# A minibinder on the strands and loops of an Ig-like domain

The binder covered a patch of strands and adjoining loops on an Ig-like domain-containing protein from Haplochromini cichlids. The strands presented several arginines interspersed with acidic side chains, along with a tryptophan, while a neighbouring loop offered a glutamate, a proline and a methionine. All structures and binding changes described here were predicted by computation, not observed in experiments.

Target sequence: MEVKDGEESIQLPFKSTGDLPDDIRVKWWRDDPEPMVMVHVYQNKSDQPDKQDEEYRGRTETSKKLLETGNLSLTLKHPTVSDTGRYRCRVDSRNIWREKTVLLKVGDQVWPFAHSL

Starting binder: SMEELLETTRQLIVVLNGNGDDEEEISHLSFKIKKLLRAVGQEKHFPVLDELMEQLRKAKSFDEFLAVKKKYAGKVMEMLDKLEEVYAAIKAAN

A model of the two together, with the target as the first chain:
């Protein structure tokens, strides 16, 4: 997905089945460019900001109804070019292991050349 | 240095032989090893590390994740053996 620098917020999309168990863990990280950085952690029924990489603290949210709806989408506030990368989300529990990959590009404009190649 | 490369590679083998969900630690060790490999001219070993990370990324269950760790513990051990031979040859030449 492509967005402009200067947006107030964006959503990295991940929709799973609803009625998730309350022991799930949800992790979002950026694994390219290297090194891997931890973007957002939800565990033990709450967000875990001390497990986030410093550059993402205070800039990330998930749905307050993520268990009921299965909406695991990540809100990233004030995206900049430095947020460009490959993002992965894993939701896991005793019997759940699901992943989504989102490619994010943050820039001032979308180049027609990049889209035609 | 070769010493830091060997030690970091041994650390990765320990983690791969463990039973944890530790993709983040494996990724950081892989990244450090690649930097050390480049510094000593041993980039030919990059594919083993890149394959490891790709296969961990493709795992669709915790059991599959652990199976990838076990498979690549062996492959990284083979890499370590080759690097130890290089190190021994360097020391013998000095």
């Amino acid at each position: 997905m492509e967005v402009k620098d200067g947006e107030e917020s964006i959503q990295l999309p991940f929709k799973s089945t609803g009625d998730l168990p309350d022991d799930i863990r949800v992790k979002w990280w950026r694994d390219d460019p290297e090194p891997m950085v931890m973007v957002h952690v939800y565990q033990n029924k709450s967000d875990q900001p001390d497990k986030q990489d410093e550059e993402y603290r205070g800039r990330t949210e998930t749905s307050k109804k993520l268990l009921e709806t299965g909406n695991l989408s990540l809100t990233l506030k004030h995206p900049t070019v430095s947020d460009t990368g490959r993002y992965r989300c894993r939701v896991d529990s005793r019997n759940i292991w699901r992943e989504k990959t989102v490619l994010l590009k943050v820039g001032d404009q979308v180049w027609p050349f990049a889209h035609s190649l | 240095s070769m010493e830091e490369l060997l030690e970091t590679t041994r650390q990765l083998i320990v983690v791969l032989n463990g039973n944890g969900d530790d993709e983040e630690e494996i990724s950081h060790l892989s990244f450090k090893i690649k930097k050390l490999l480049r510094a000593v001219g041993q980039e030919k070993h990059f594919p083993v590390l890149d394959e490891l990370m790709e296969q961990l990324r493709k795992a669709k269950s915790f059991d599959e994740f652990l199976a990838v760790k076990k498979k690549y513990a062996g492959k990284v051990m083979e890499m370590l053996d080759k690097l130890e031979e290089v190190y021994a040859a360097i020391k013998a030449a000095n």

The binder's second helix supplied much of the interface. Its Glu23, with Asp21 in the preceding loop, faced the target's arginines, while Glu24, Ser27, His28, Phe31 and Lys34 followed the target segment from Glu34 to Met38. Binder Arg57, in the third helix, lay against target Arg86 and Arg88, and binder Ala59, Phe62 and Phe65 gathered around target Trp97. Each step was made on, and compared with, the best design up to that point, called the parent sequence.

## The arginine cluster and target Trp97

In the first step, Glu23Ala sharply lowered predicted binding. The binder's glutamate had formed salt bridges with target Arg88 and Arg90, despite sitting near the like charge of target Glu99. With alanine, the binder could no longer be placed reliably on the target. A methyl group offers neither charge nor reach, so the loss of those ion pairs was the likely cause.

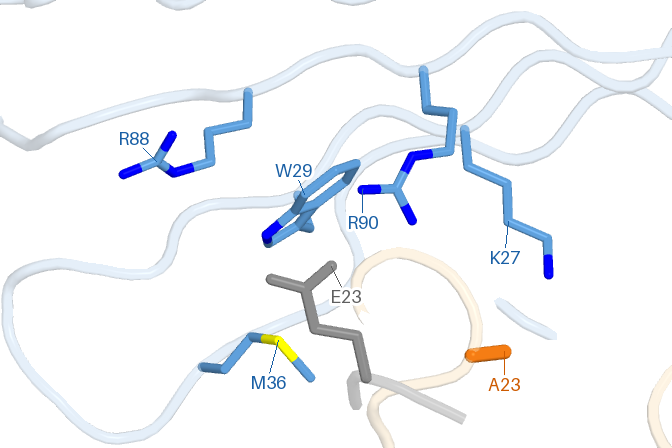
Glu23Ala is shown with the old side chain in gray, the new one in orange, and target Lys27, Trp29, Met36, Arg88 and Arg90 in blue. Here and below, any dashes link polar atoms that lie close in one sampled model; the text goes by what most predictions agree on, which may be fewer bonds.

For modelled binding to the target, Ala59Met was strongly detrimental. Binder Ala59, in the loop between the third and fourth helices, had made a backbone hydrogen bond to target Trp97, and the variant had no well-defined binding mode. Methionine retains the same backbone groups, so its extra bulk may have disturbed the loop or its approach to the target.

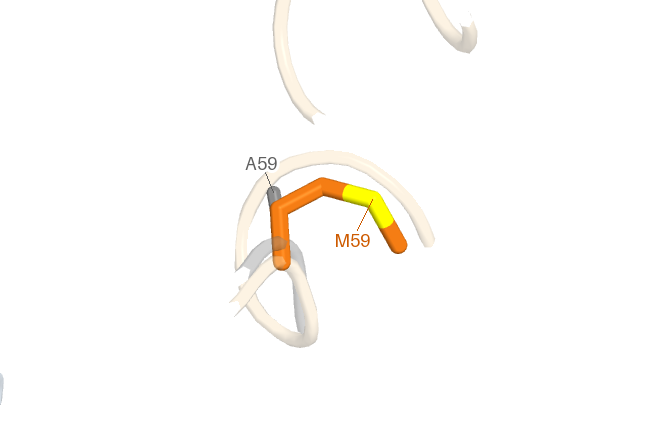
Ala59Met is shown with the variant laid onto the parent's pose and no target residue near enough to draw.

Predicted affinity after Asp21Asn stood far below that of the parent sequence. From its loop, the binder's aspartate had paired with target Arg25 and Arg90, close to target Asp92. Asparagine is nearly the same size but neutral, and it left the arrangement of the complex uncertain. This suggested that attraction to the arginines outweighed any repulsion from the target's aspartate.

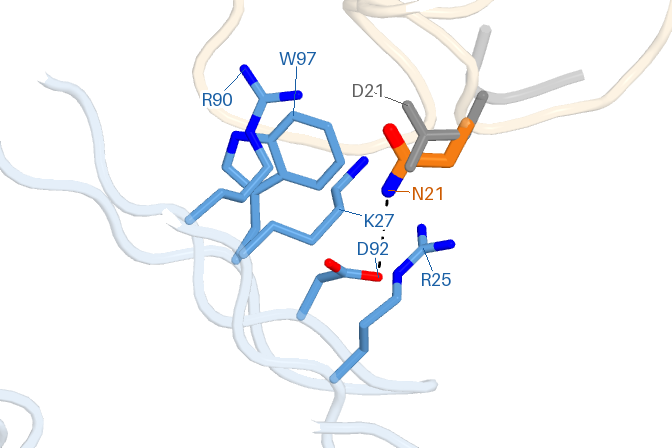
Asp21Asn is shown with target Arg25, Lys27, Arg90, Asp92 and Trp97.

In silico, the Phe65Leu variant's affinity declined relative to the parent sequence. The phenylalanine, in the binder's fourth helix, had rested against target Trp97, whereas leucine made no consistent target contact. Elsewhere, binder Asp21 gained a salt bridge to target Lys27, and binder Ser27 a hydrogen bond to the backbone of target Met36. However, binder Glu23 lost its bridge to target Arg90, and binder Glu24 came away from Met36. In this background, the smaller side chain apparently let the interface settle less favorably.

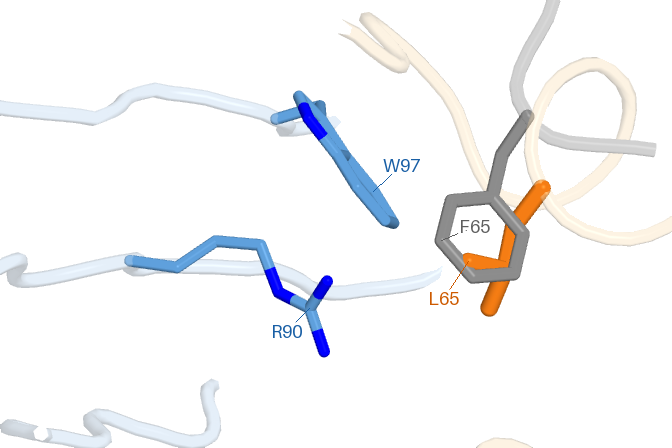
Phe65Leu is shown with target Arg90 and Trp97.

## The target's Glu34 loop and the neighbouring arginines

Phe31Asn/Arg57Tyr left the design a much weaker binder in the prediction. Binder Phe31 had covered target Glu34 and Pro35, and binder Arg57 had lain along target Arg86 and Arg88 despite their shared positive charge. No dependable complex emerged for the variant. Asparagine would give up the contact between an aromatic ring and proline, and tyrosine might fit poorly where a flexible arginine had been, but the two effects could not be separated.

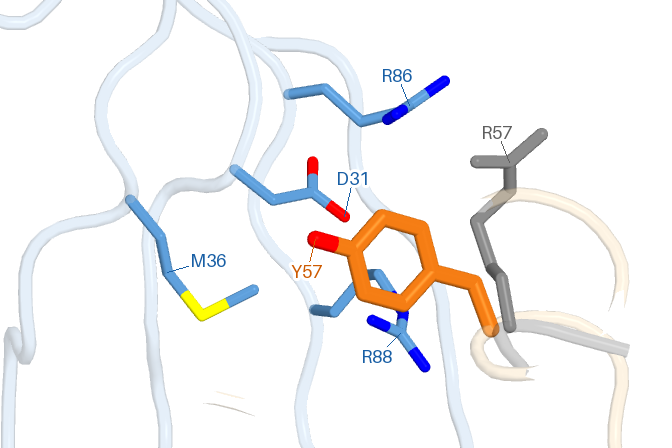
Arg57Tyr is shown on the parent's pose with target Asp31, Met36, Arg86 and Arg88.

Back in the binder's second helix, Glu23Asp greatly lowered computed binding. Aspartate kept the charge that had paired with target Arg88 and Arg90, yet the binder found no settled orientation. Taken with the alanine result, this implied that reach mattered as well as charge: a carboxylate held one methylene closer to the helix probably could not engage the arginines properly.

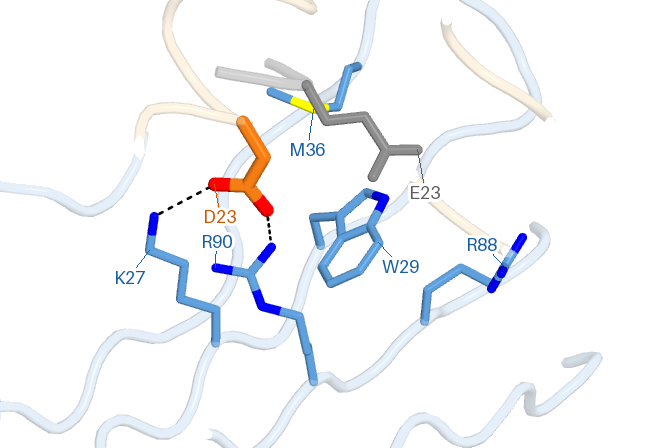
Glu23Asp is shown with target Lys27, Trp29, Met36, Arg88 and Arg90.

For predicted binding, Lys34Phe was highly detrimental. Binder Lys34, further along the second helix, had formed a salt bridge with target Glu34, and with phenylalanine the docking became uncertain. An aromatic ring is a poor partner for a carboxylate, so the cost plausibly came from removing the complementary charge.

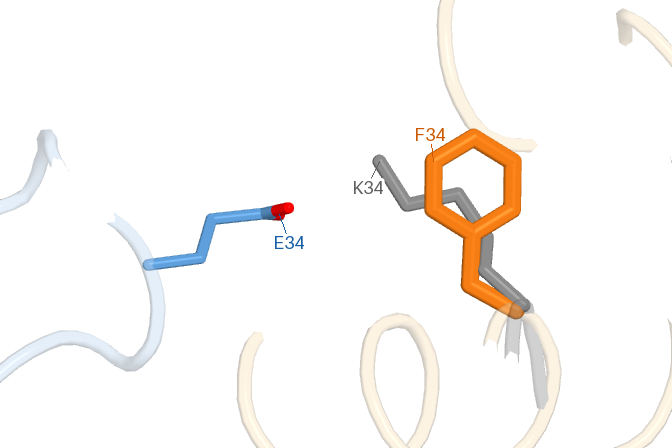
Lys34Phe is shown on the parent's pose beside target Glu34.

## The binder's fourth helix and the loop leading into it

Expected affinity after Ser61Trp fell far below that of the parent sequence. The serine, in the binder's loop, had only grazed target Trp97. Although two tryptophans can stack, no reliable placement of the binder resulted. The large indole may have crowded the loop or changed its conformation, but the serine's faint contact did not by itself explain the loss.

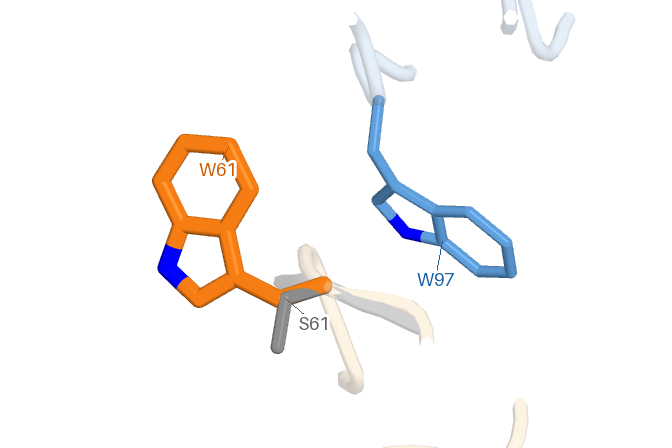
Ser61Trp is shown on the parent's pose with target Trp97.

In silico, the Ala59Leu variant's affinity declined steeply from that of the parent sequence. Where the binder's alanine had hydrogen-bonded through its backbone to target Trp97, leucine left the complex poorly defined. A flexible methionine and a branched leucine had now behaved alike, suggesting that this loop position had little tolerance for larger hydrophobic side chains.

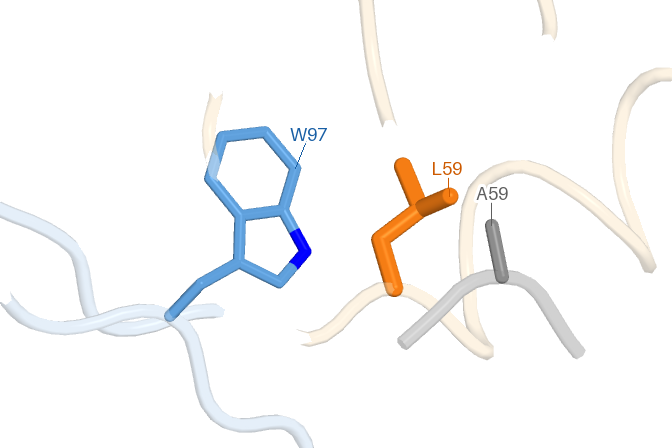
Ala59Leu is shown with target Trp97.

Glu85Ala made the design a stronger predicted binder and was carried forward. This position in the binder's fourth helix had no persistent contact with the target as either glutamate or alanine, so the contacts did not explain the gain. Alanine favors helices, and the replacement also removed a negative charge, either of which could have acted indirectly.

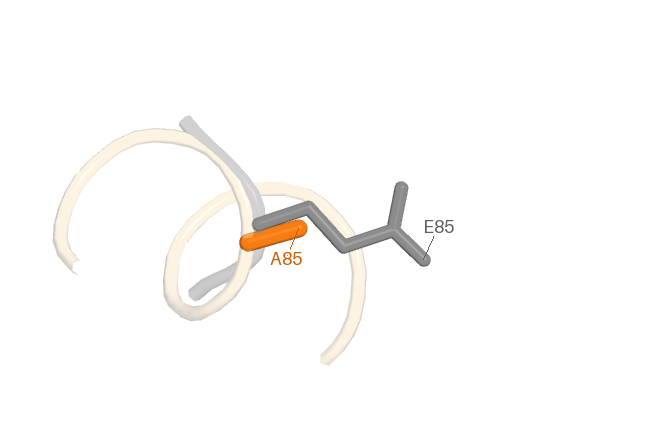
Glu85Ala is shown with no target residue close enough to draw.

## The second helix and the target segment around Met36

Here Glu24Tyr raised predicted binding, and it joined Glu85Ala in the parent sequence. In the model of the preceding parent, binder Glu24 had formed a salt bridge with target Lys27 and touched target Met36 and Met38. Tyrosine gave up the bridge, but spread across target Met36, Val37 and Met38 and hydrogen-bonded to target Asp53. Binder His28 also came to rest against target Pro35. Tyrosine seemed well suited to this mixed surface, with a ring for the nonpolar stretch and a hydroxyl for the carboxylate beside it.

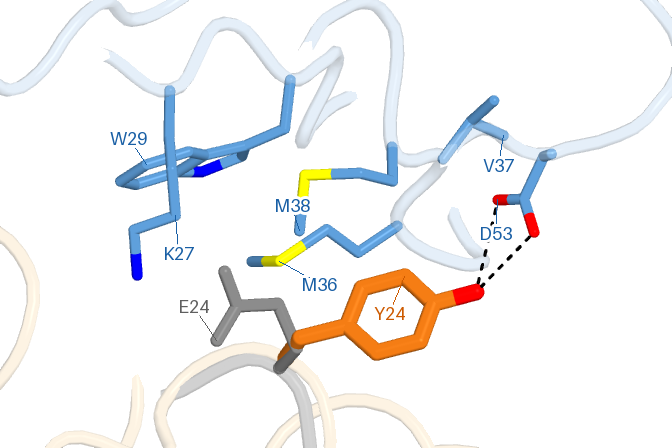
Glu24Tyr is shown with target Lys27, Trp29, Met36, Val37, Met38 and Asp53.

For computed binding, Lys32Tyr was severely detrimental. Binder Lys32 belonged to the same helix but had made no lasting target contact, and yet the variant could not be positioned with any certainty. No lost contact accounted for this, although an effect on the binder's own fold or surface charge was possible.

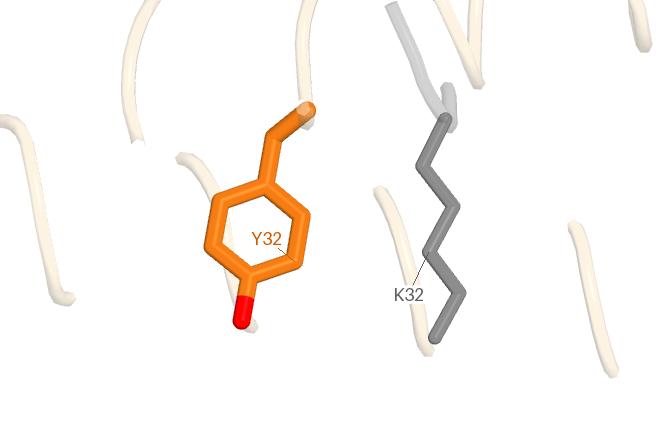
Lys32Tyr is shown on the parent's pose, with no target residue within drawing distance.

## Around target Trp97 and behind the interface

Modelled affinity after Ser61Leu stood below that of the parent sequence. Leucine, like serine, only brushed target Trp97, and binder Ala59 lost its backbone hydrogen bond to that residue. The added hydrophobic surface thus brought no new packing. As with tryptophan at this position, a larger side chain may have shifted the binder's loop.

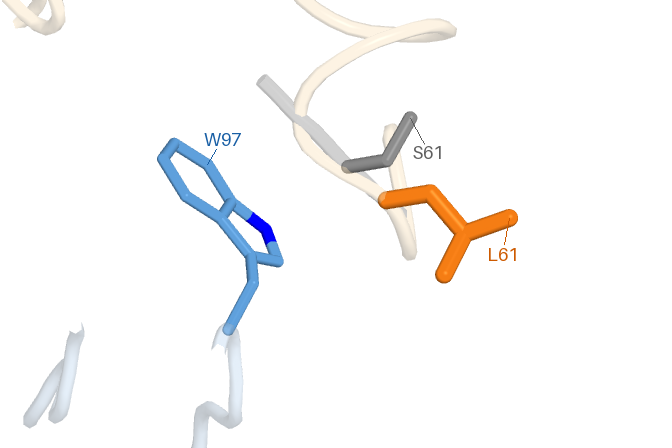
Ser61Leu is shown with target Trp97.

In silico, the Phe46Ile/Phe65Leu variant's affinity improved over the parent sequence, and both replacements were kept. Binder position 46, in the third helix, had no regular target contact before or after, while Leu65 only skimmed target Trp97, against which the phenylalanine had rested. Binder Tyr24 gained packing against target Asp53, and binder Ser27 a hydrogen bond to the backbone of target Met36. Binder Glu23 lost its bridge to target Arg88 but also escaped the like charge of target Glu99, and the bond from binder Ala59 to target Trp97 disappeared.

Phe65Leu alone had lowered predicted binding in the starting design, so its effect may have depended on context. Ile46 might have helped the helices repack, but Tyr24 and Ala85 had also arrived since then, and neither new replacement could be given the credit. The result did indicate that the Ala59 hydrogen bond was dispensable in this setting.

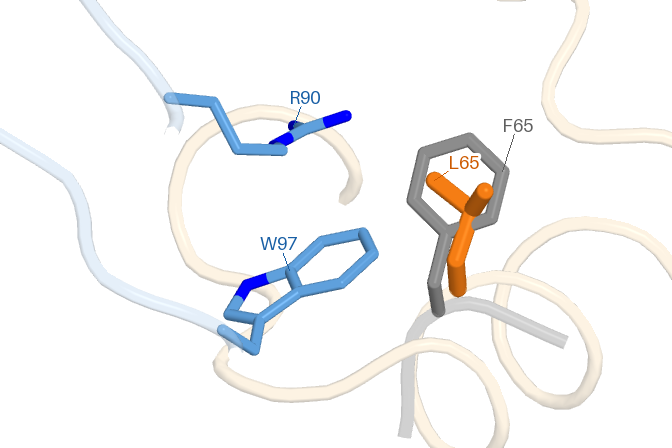
Phe65Leu, from the paired replacement, is shown with target Arg90 and Trp97.

## Along the target from Glu34 to Met38

Lys34Phe, repeated on this parent sequence, left the design a far weaker predicted binder. The binder's lysine had still been paired with target Glu34, and its replacement again produced no trustworthy arrangement of the two chains. The same result in two backgrounds strengthened the inference that a positive charge was valuable here.

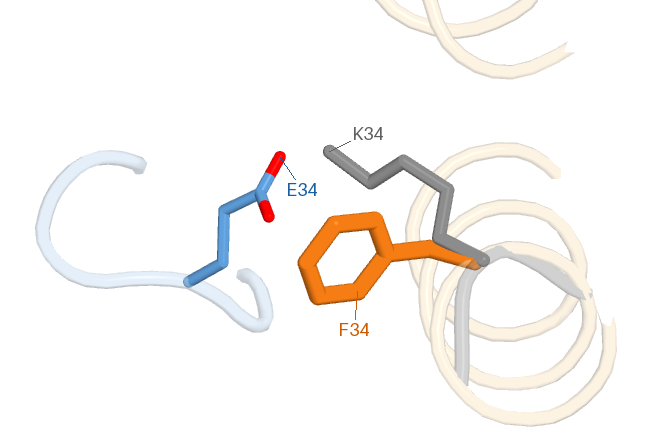
Lys34Phe is shown laid onto the updated parent's pose, with target Glu34.

In the next step, Phe31Ile/Ser61Val lowered predicted binding by a wide margin. Binder Phe31 had lain over target Glu34 and Pro35, with binder Ser61 at the fringe of target Trp97, and the variant had no clear binding mode. Isoleucine is hydrophobic but lacks a flat ring to set against proline, while valine adds branching next to the loop backbone. Either could have been responsible, and both fitted the earlier losses involving these positions.

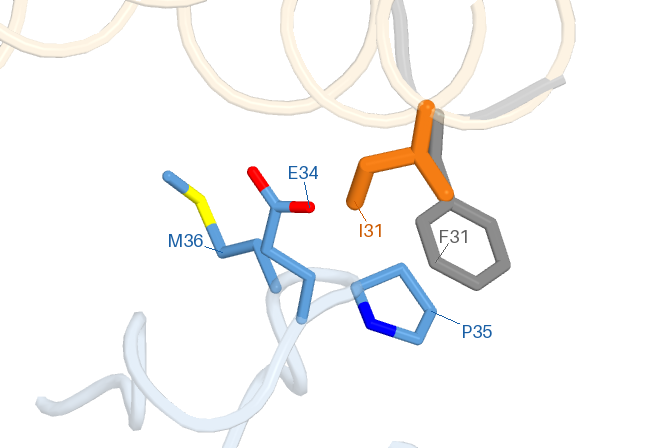
Phe31Ile is shown on the parent's pose with target Glu34, Pro35 and Met36.

Computed affinity after Tyr24Glu/Ala93Ser stood far below that of the parent sequence. The restored binder glutamate touched only target Met38, giving up the tyrosine's contacts with target Met36, Val37 and Asp53, including the hydrogen bond. Binder Phe62 also came away from target Trp97. Position 93, near the end of the binder's fourth helix, made no sustained target contact in either form. Losing the tyrosine was the likelier cause, given its earlier benefit as a single replacement, though a contribution from Ala93Ser could not be excluded.

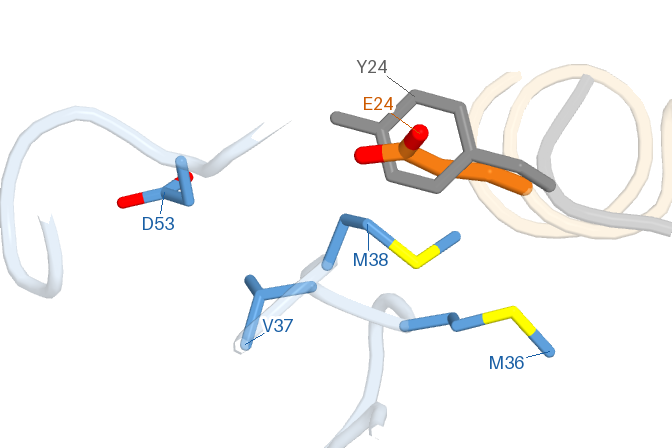
Tyr24Glu is shown with target Met36, Val37, Met38 and Asp53.

## The interface as a whole

The best design carried Glu24Tyr/Phe46Ile/Phe65Leu/Glu85Ala. Its predicted binding was far better than that of the starting design, and its interface was modelled with confidence.

Final binder: SMEELLETTRQLIVVLNGNGDDEYEISHLSFKIKKLLRAVGQEKHIPVLDELMEQLRKAKSFDELLAVKKKYAGKVMEMLDKLEAVYAAIKAAN

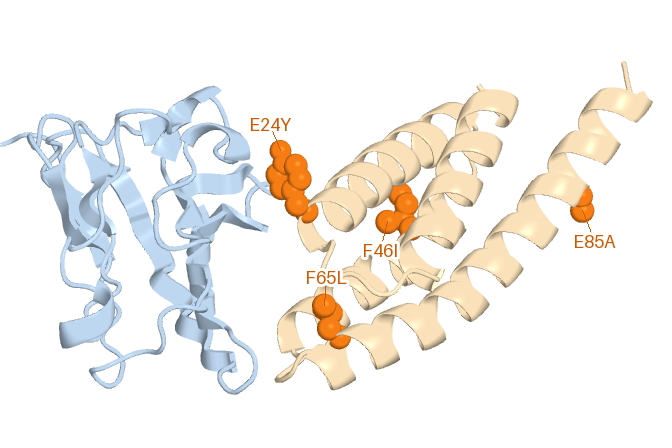
The final complex is shown with the target in pale blue, the binder in pale orange, and the side chains that differ from the start as orange spheres.

The predictions favored a binder that met the target's arginines with well-placed acids: aspartate at binder position 21 for target Arg25, and the full length of glutamate at 23 for target Arg90. Along the second helix, they favored tyrosine at 24 to cover target Met36 through Met38 and bond to Asp53, and lysine at 34 to pair with target Glu34. An aromatic ring at binder position 31 probably suited target Pro35, although it was only ever replaced together with another residue. Binder Ser27 and His28 held the backbone of target Met36, binder Arg57 lay against target Arg86 and Arg88, and binder Phe62 covered target Trp97, but none of these was tested alone.

The models disfavored neutralizing the acids at binder positions 21 and 23, shortening Glu23, exchanging Lys32 or Lys34 for an aromatic residue, and putting bulky hydrophobic side chains at loop positions 59 and 61, where alanine and serine fared best. Away from the target, they favored alanine at 85 for reasons the contacts did not reveal, and they favored leucine at 65 only in the later background, together with isoleucine at 46.